Client: The target is a nuclear transport factor 2 family protein from Actinomycetota, or possibly one domain of it: MGSTSPTTGIARPEIEEFWETWLQINRDVEKTGDWRPMAEWYAEDATYGWMYSPDEHFMAVGRDQIRDWAIGIEMDGFDGWHYDYVCTVIDETKAMVIGFWKQRSGITDDETGKEYEILGLGGSWFGLKRVAEGADAGQIKIDWQRDWFDMPSTAATFMKILKDGKASEKLLERMSVTGHGVPGHYHLKDLPSTVWPPPVERGDHTTQEAPR

The starting design is a 71-residue minibinder: GVEADPDVSPKAIEVAKHAGRLFAFYFVQPHVKEAKATFDVNVDGKKYRVDVHAYVENGKRKFKLKIKKLN

Backbone model:
């Protein structure tokens, strides 16, 4: 019998099993180009956010916004893109996982014969919880997720794809998804939940907290 | 602001806008008040020259484009 952390109610082997299953479902949805099925892995009240630029951040609050926005609209246009996880860190005392990934585009660079790849590392930081009540009671779900990007490497790769004329119509359409009128895109002052730092202490992270 | 010659396609304008945004917001250091770049983009087998002028107006980063078809 594995031990369960007194503060989280989740044992390390349970985190490891969750993570392996998460990685497999991620590989499966990448084949389809539709990440929306992964919404089931998030708690009903989960938050998921990242930073696009100094004045434009993304935040989804709740499973429905995560499904429709974070892994819906935001991922539409990345058909053929892959996230290769290269390193994983688990903090079992807080039920947290940090996965570091590289992105491959599925678009062939005619000069090299290889696909365009973002050379820097990005990552996803997950806080897990055992759901206390409701339809998901007793299940381990993602409570919060925060992503980061190597933005210089990301911008350089997208610039080369654009200059080489290799961006599909669907990718170009996705790149037009920007600005405060887009679901989940906020100016910093309007964020419904703080993106950075992540909510590593358990609590209500579905509202923006007062400045310290 | 986009200034495009009459024979520049709408798709070329769209590609140039994305490239201009990437330059203005990610390739120009935050404290730089003005920067210019010239680059070429390929769209539907045709090459277009894009001149980007990034600048700051009322504390906000902005950019203008000039686009012409090369062949």
């Amino acid at each position: 019998m594995g031990s369960t952390s007194p503060t989280t109610g989740i044992a390390r082997p349970e985190i490891e099993e969750f993570w392996e299953t998460w990685l497999q479902i991620n590989r499966d949805v990448e084949k389809t180009g539709d990440w929306r099925p992964m919404a089931e892995w998030y708690a009903e009240d989960a938050t998921y956010g990242w930073m696009y630029s100094p004045d434009e951040h993304f935040m989804a609050v709740g499973r429905d916004q995560i499904r429709d926005w974070a892994i819906g609209i935001e991922m539409d246009g990345f058909d053929g893109w892959h996230y290769d996880y290269v390193c994983t860190v688990i903090d079992e005392t807080k039920a947290m996982v940090i996965g570091f990934w590289k992105q491959r585009s599925g678009i062939t660079d005619d000069e090299t014969g290889k696909e365009y790849e973002i050379l820097g590392l990005g990552g996803s930081w997950f806080g897990l919880k055992r759901v206390a009540e409701g339809a998901d009671a007793g299940q381990i779900k993602i409570d919060w997720q925060r992503d980061w990007f190597d933005m210089p490497s990301t911008a350089a790769t997208f610039m080369k794809i654009l200059k080489d004329g290799k961006a599909s119509e669907k990718l170009l359409e996705r790149m037009s998804v920007t600005g405060h009128g887009v679901p989940g895109h906020y100016h910093l002052k309007d964020l419904p939940s703080t993106v950075w730092p992540p909510p590593v202490e358990r609590g209500d992270h579905t509202t923006q907290e007062a400045p310290r | 602001g986009v200034e495009a010659d009459p024979d520049v396609s709408p798709k070329a304008i769209e590609v140039a806008k994305h490239a201009g945004r990437l330059f203005a917001f990610y390739f120009v250091q935050p404290h730089v008040k003005e920067a210019k770049a010239t680059f070429d983009v390929n769209v539907d087998g045709k090459k277009y020259r894009v001149d980007v002028h990034a600048y700051v107006e009322n504390g906000k980063r902005k950019f203008k484009l000039k686009i012409k078809k090369l062949n």

Where do they meet?

Consultant: The binder's first helix lies against a largely nonpolar, helical surface of the target that includes A155, F158, M159, L162, L172 and M175. The binder's second strand meets target K163. All structures and outcomes here are computed, not measured. Each step mutates the template, meaning the best design so far, and is compared with it.

Client: The first step is A19M with K47R. Binder A19, in the helix, rests on target M159, while K47, in the third strand, has no steady contact. What happens?

Consultant: The pair underperforms in silico. M19 reaches target L162 as well as M159, and R47 stays uninvolved. Methionine may crowd a space suited to alanine, but the two mutations are not separated.

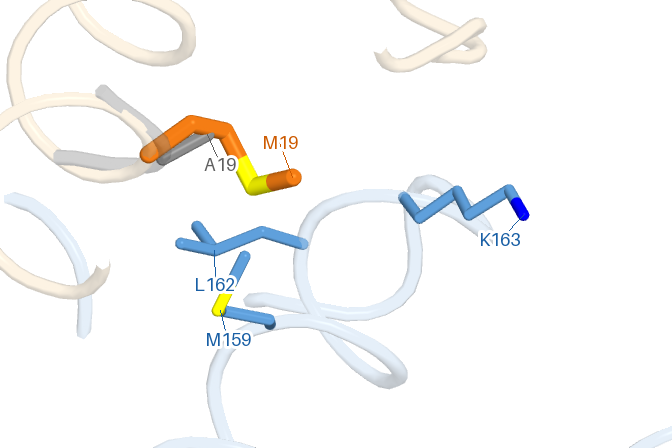
A19M near target M159, L162 and K163, with the old side chain gray, the new one orange and target residues blue. Each close-up shows one of several predicted models, with close polar atoms joined by dashes; the text goes by what most predictions agree on, which may be fewer bonds.

Client: What about A19M with H18I? Binder H18 lies against target L162, M175 and S176 and hydrogen-bonds to the backbone of L172.

Consultant: The modelled interface deteriorates sharply. I18 keeps nonpolar contacts but cannot make that bond, and M19 extends to target L162 and K163. The binder shifts, with its V15 leaving L162 and its L22 leaving A155 and F158. Together the mutations seem to unseat the helix.

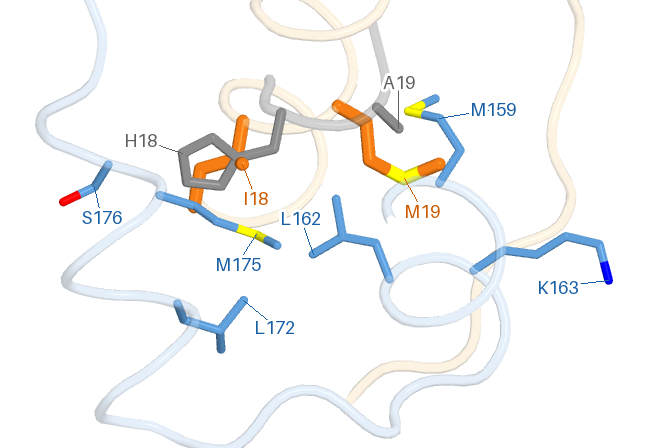
H18I and A19M amid target M159, L162, L172 and M175.

Client: And Q29K, in a binder loop with no lasting target contact?

Consultant: It outperforms the start in silico and becomes the template. K29 makes no steady contact either, but binder F27 now meets target M159, and binder F39 meets K163. Any benefit is presumably indirect.

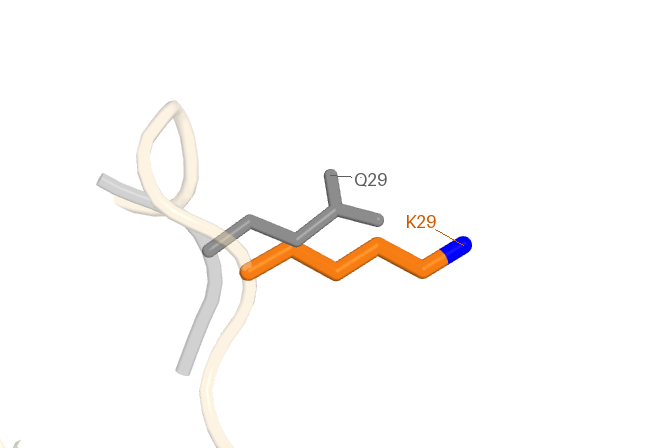
Q29K, with no target residue close enough to draw.

Client: Next is H18D. The histidine now nestles among target L162, L172, M175 and S176, still bonded to the L172 backbone.

Consultant: This is predicted to impair binding severely, and the binder has no reliable placement. Aspartate probably brings a poorly solvated charge into nonpolar surroundings, and it cannot donate the hydrogen bond.

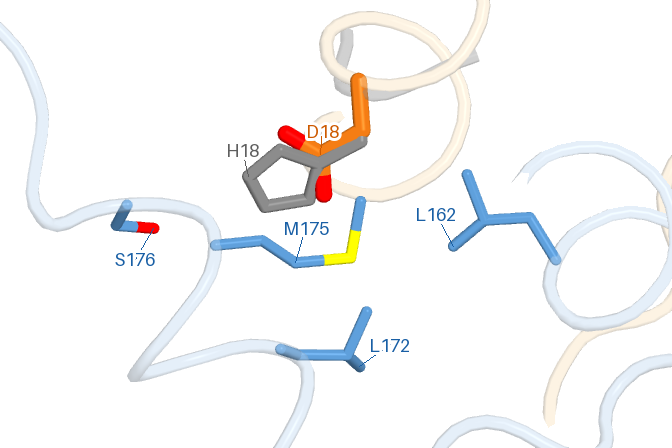
H18D, drawn on the template's pose, with target L162, L172, M175 and S176.

Client: How does H18L fare among those same neighbors?

Consultant: It performs about level with the template in silico, so histidine stays. L18 touches target L162, L172 and M175, without the S176 contact or the hydrogen bond. Well-fitted nonpolar packing can apparently make up for both.

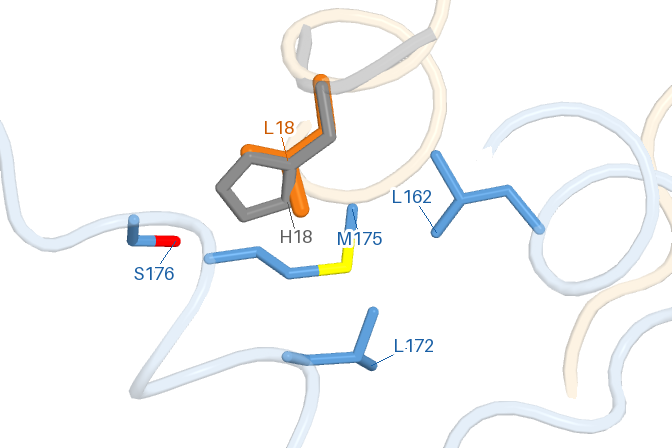
H18L beside target L162, L172, M175 and S176.

Client: Suppose H18I goes there together with R21Y, where the binder's helical arginine only grazes target E56 and T178?

Consultant: That combination is predicted to impair binding. I18 keeps the histidine's neighbors without its hydrogen bond, and Y21 finds no steady partner. Isoleucine's branching near the backbone may fit less well than leucine, though losing the arginine could also matter.

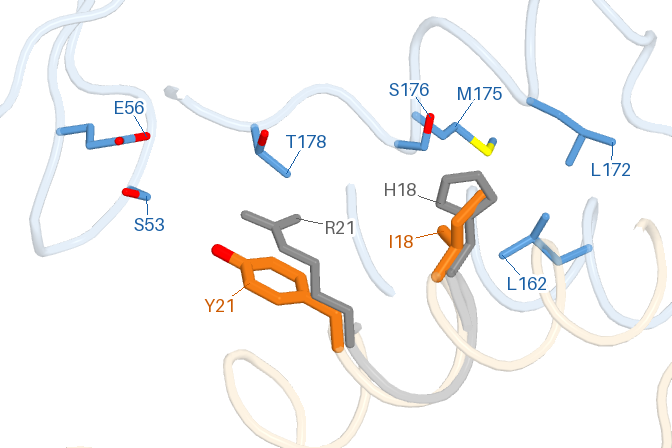
H18I and R21Y near target E56, L162, L172, M175 and T178.

Client: What of N42H? Binder N42, in the second strand, pairs backbone to backbone with target K163, and its side chain also bonds to that backbone.

Consultant: The variant underperforms badly in silico. H42 retains those bonds and adds a backbone bond to target G165, while binder H18 trades its bond to L172 for one to S176. These contacts do not readily explain so large a drop.

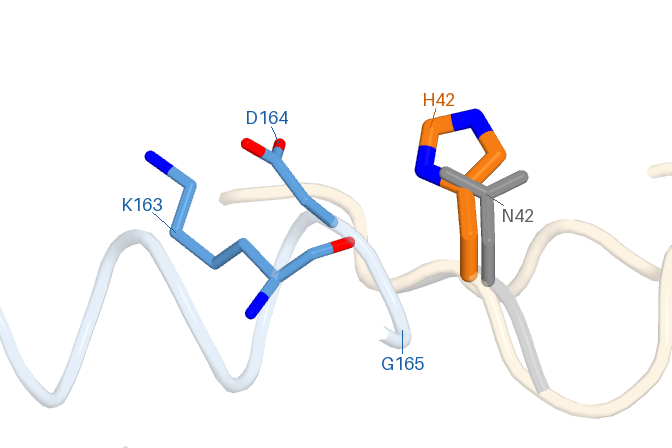
N42H next to target K163, D164 and G165.

Client: Then E14F. Binder E14, in the helix, touches target L172 and sits near the like-charged E169.

Consultant: The modelled interface deteriorates. F14 lies against target L172, E173 and S176, and the charge repulsion is gone. A large aromatic ring may simply be a poor match for this partly polar rim.

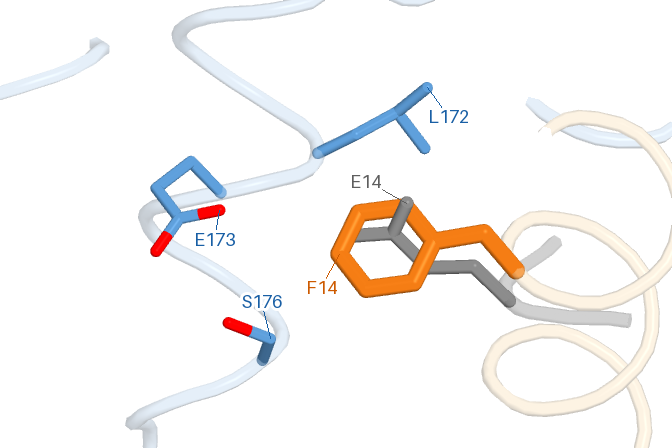
E14F alongside target L172, E173 and S176.

Client: And if that glutamate, beside L172 and E169, changes by E14L, along with D5A in a binder loop away from the target?

Consultant: The pair is predicted to improve binding and becomes the template. L14 only brushes target L172 and S176, A5 has no steady contact, and binder H18 gains a hydrogen bond to S176. Shedding negative charge without adding a bulky ring may help near E169, but neither mutation can take the credit alone.

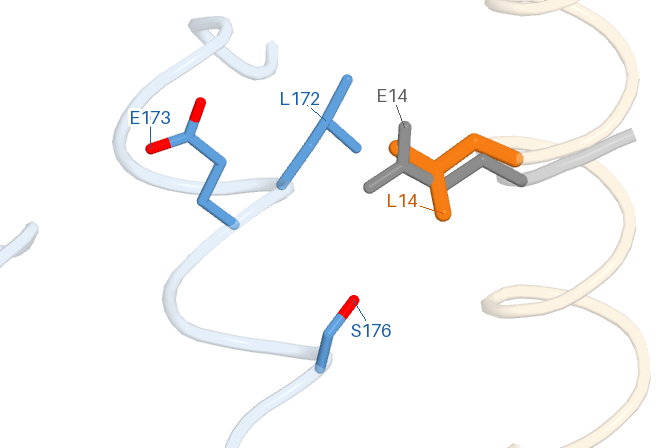
E14L with target L172, E173 and S176.

Client: How about H18K with N42Y? Binder H18 now bonds to both target S176 and the L172 backbone, and N42 to the backbones of K163 and G165.

Consultant: In silico, this underperforms by a wide margin. K18 keeps target L162 and S176 but lets go of L172 and M175, while Y42 retains only the backbone pairing with K163. Both parts of the interface loosen, so either mutation could be responsible.

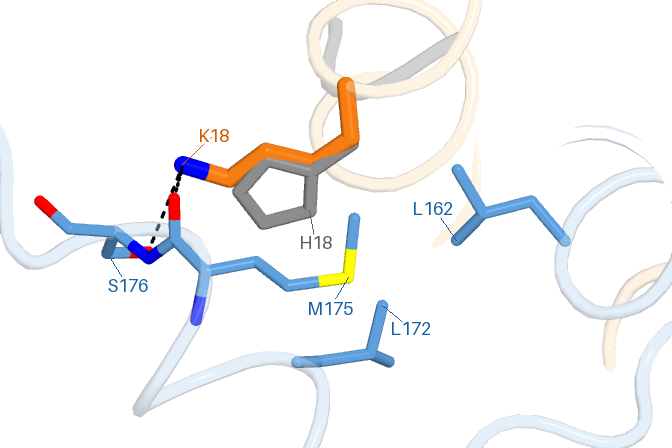
H18K among target L162, L172, M175 and S176.

Client: Now H18D with Y26F. Binder H18 has those same contacts, and Y26, farther along the helix, leans on target M151 and A155.

Consultant: A large loss of binding is predicted, with no dependable pose. H18D did that by itself earlier, so this says little about the tyrosine's hydroxyl.

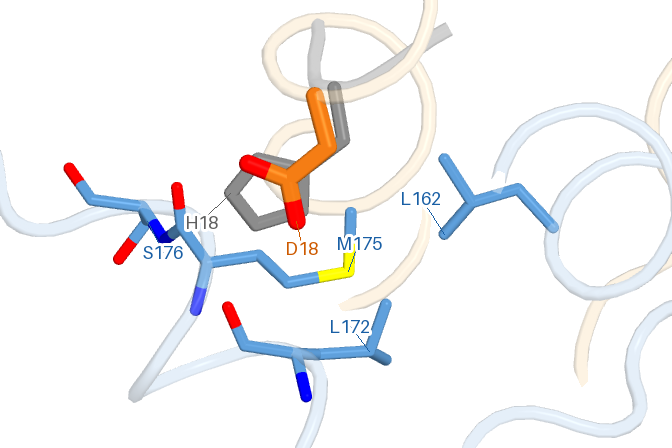
H18D in relation to target L162, L172, M175 and S176.

Client: What does L22S do? That leucine in the binder's helix sits against target A155, F158 and M159.

Consultant: It makes the modelled interface deteriorate greatly. S22 scarcely reaches A155 and M159, and binder H18 stops packing against target L172. Small, polar serine likely leaves a gap in the hydrophobic center.

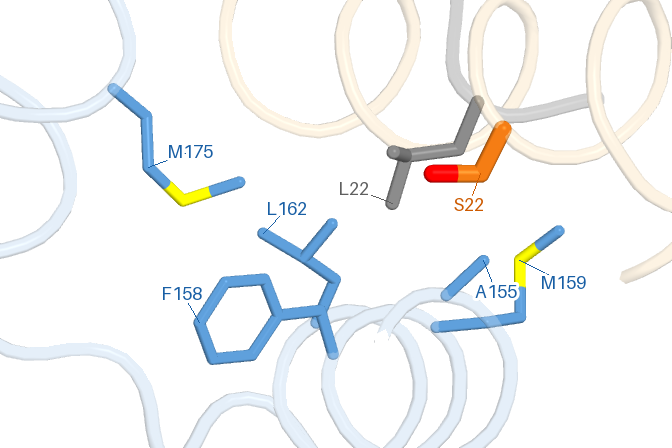
L22S facing target A155, F158 and M159.

Client: Next come L14M and D40W. Binder L14 lightly touches target L172 and S176, and D40, in the second strand, skims K163.

Consultant: Together they underperform in silico. M14 settles against L172, while W40 still only skims K163. The tryptophan's large nonpolar surface appears to gain little, but the contacts do not identify the cause.

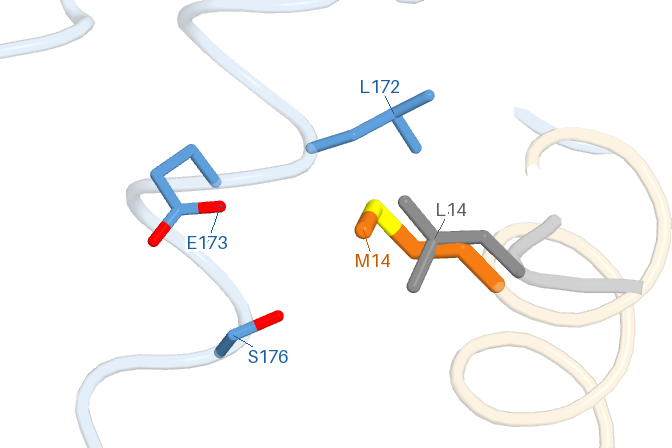
L14M close to target L172, E173 and S176.

Client: And L14R with Y26L, replacing the binder's light touch on target L172 and S176 and its ring against M151 and A155?

Consultant: The prediction is that they impair binding. R14 forms a salt bridge with target E169, and L26 keeps A155 but swaps M151 for P152. Binder K11 and H18 lose their packing on target L172, and binder A19 leaves M159. The salt bridge and some new contacts from binder F23 and F25 seemingly fail to compensate.

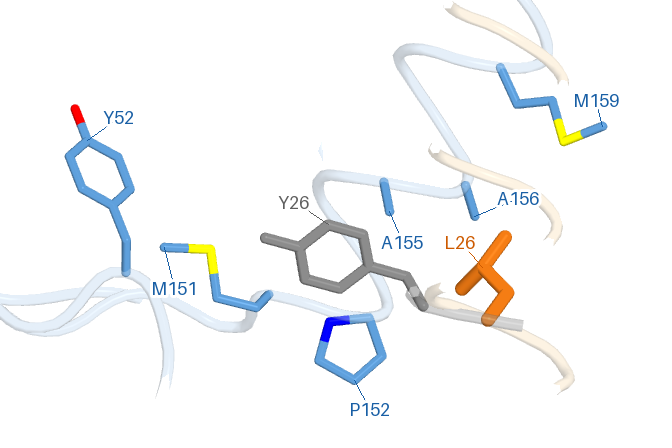
Y26L near target M151, P152 and A155.

Client: What about H18M with F27Y? Binder H18 packs and hydrogen-bonds around target L172 and S176, and F27, late in the helix, covers A155, A156 and M159.

Consultant: The modelled interface deteriorates markedly. M18 loses target L172 and the hydrogen bonds, and Y27 loses A156. Since leucine was tolerated at position 18, the missing bonds may not be the whole story. Methionine's flexibility or the added hydroxyl could contribute.

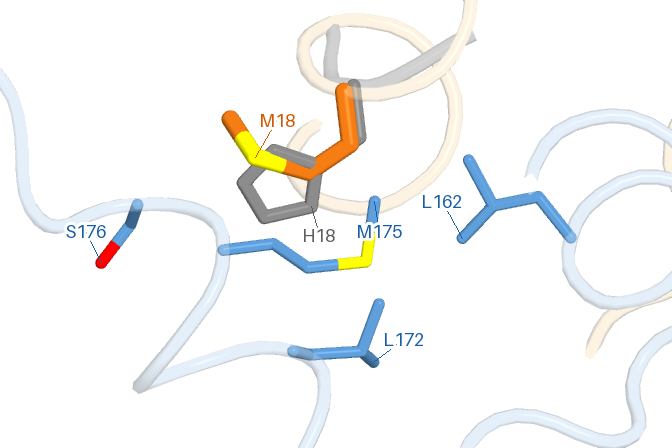
H18M surrounded by target L162, L172, M175 and S176.

Client: Consider A19N alone, where the binder's alanine rests on target M159.

Consultant: It is predicted to impair binding heavily, leaving no trustworthy pose. A larger, polar amide probably fits badly against M159. With the methionine variants, this suggests that the position favors a small nonpolar residue.

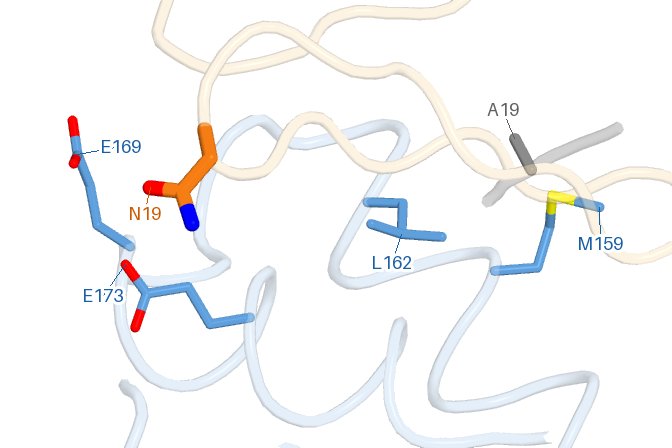
A19N, drawn on the template's pose, with target M159 and L162.

Client: How does H18D alone do on the present template, where the histidine bonds to target S176 as well as the L172 backbone?

Consultant: Once again it underperforms drastically in silico, and the binder's position is uncertain. The mutations adopted since do not seem to make a carboxylate any more acceptable here.

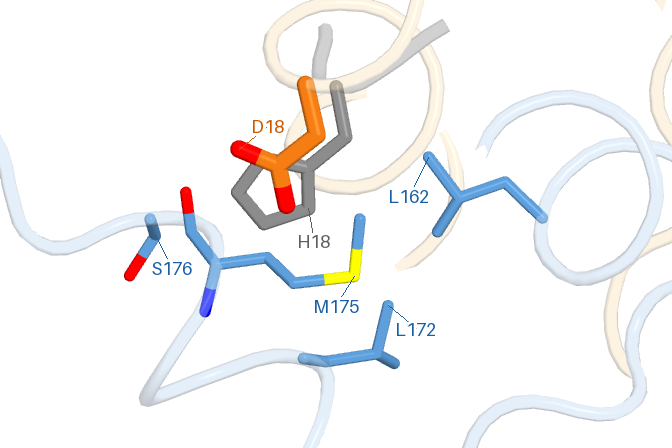
H18D set against target L162, L172, M175 and S176.

Client: And V15R? That valine in the binder's helix is tucked against target L162 and L172.

Consultant: Predicted binding is greatly impaired, and no convincing pose emerges. Although target E169 is nearby, a long, charged arginine is probably ill suited to a snug spot between leucines.

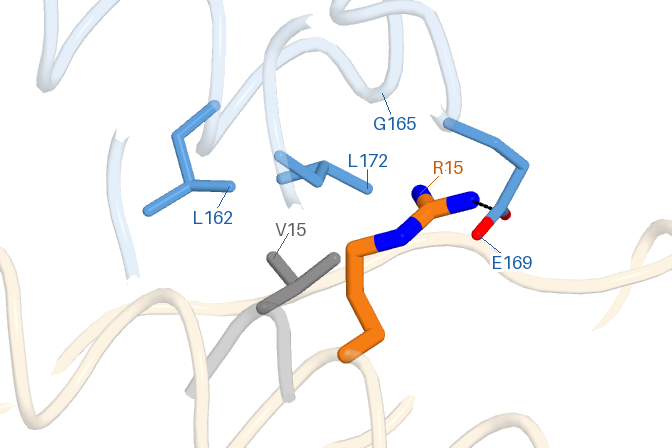
V15R near target L162, G165, E169 and L172.

Client: Which design comes out best overall?

Consultant: The one carrying D5A, E14L and Q29K. It far outperforms the start in silico, and its interface is confidently predicted. Its sequence is: GVEAAPDVSPKAILVAKHAGRLFAFYFVKPHVKEAKATFDVNVDGKKYRVDVHAYVENGKRKFKLKIKKLN

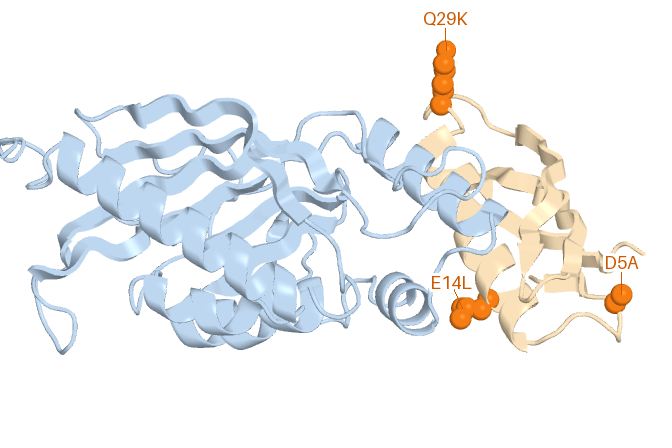
The whole final complex, with the target pale blue, the binder pale orange and side chains that differ from the start as orange spheres.

Client: So what does this target want from a binder?

Consultant: The predictions favor a helix with a closely fitted nonpolar face: compact V15 against target L162 and L172, small A19 against M159, and L22 filling the space by A155, F158 and M159. Binder position 18 suits histidine, which both packs and hydrogen-bonds, though leucine did about as well on an earlier template. Aromatic Y26 and F27 cover the target from M151 to M159, but were never changed alone.

At the edges, the best model has binder K11 in a salt bridge with target E169, binder F39 and V41 against K163, and N42 bonded to the backbones of K163 and G165. It has leucine at binder position 14 and lysine at 29, neither making much direct contact.

The predictions argue against arginine at binder position 15, aspartate at 18, larger residues at 19, serine at 22, and rings at 14 or 42. Extra contacts are no guarantee of a better prediction, so preserving the central fit comes first.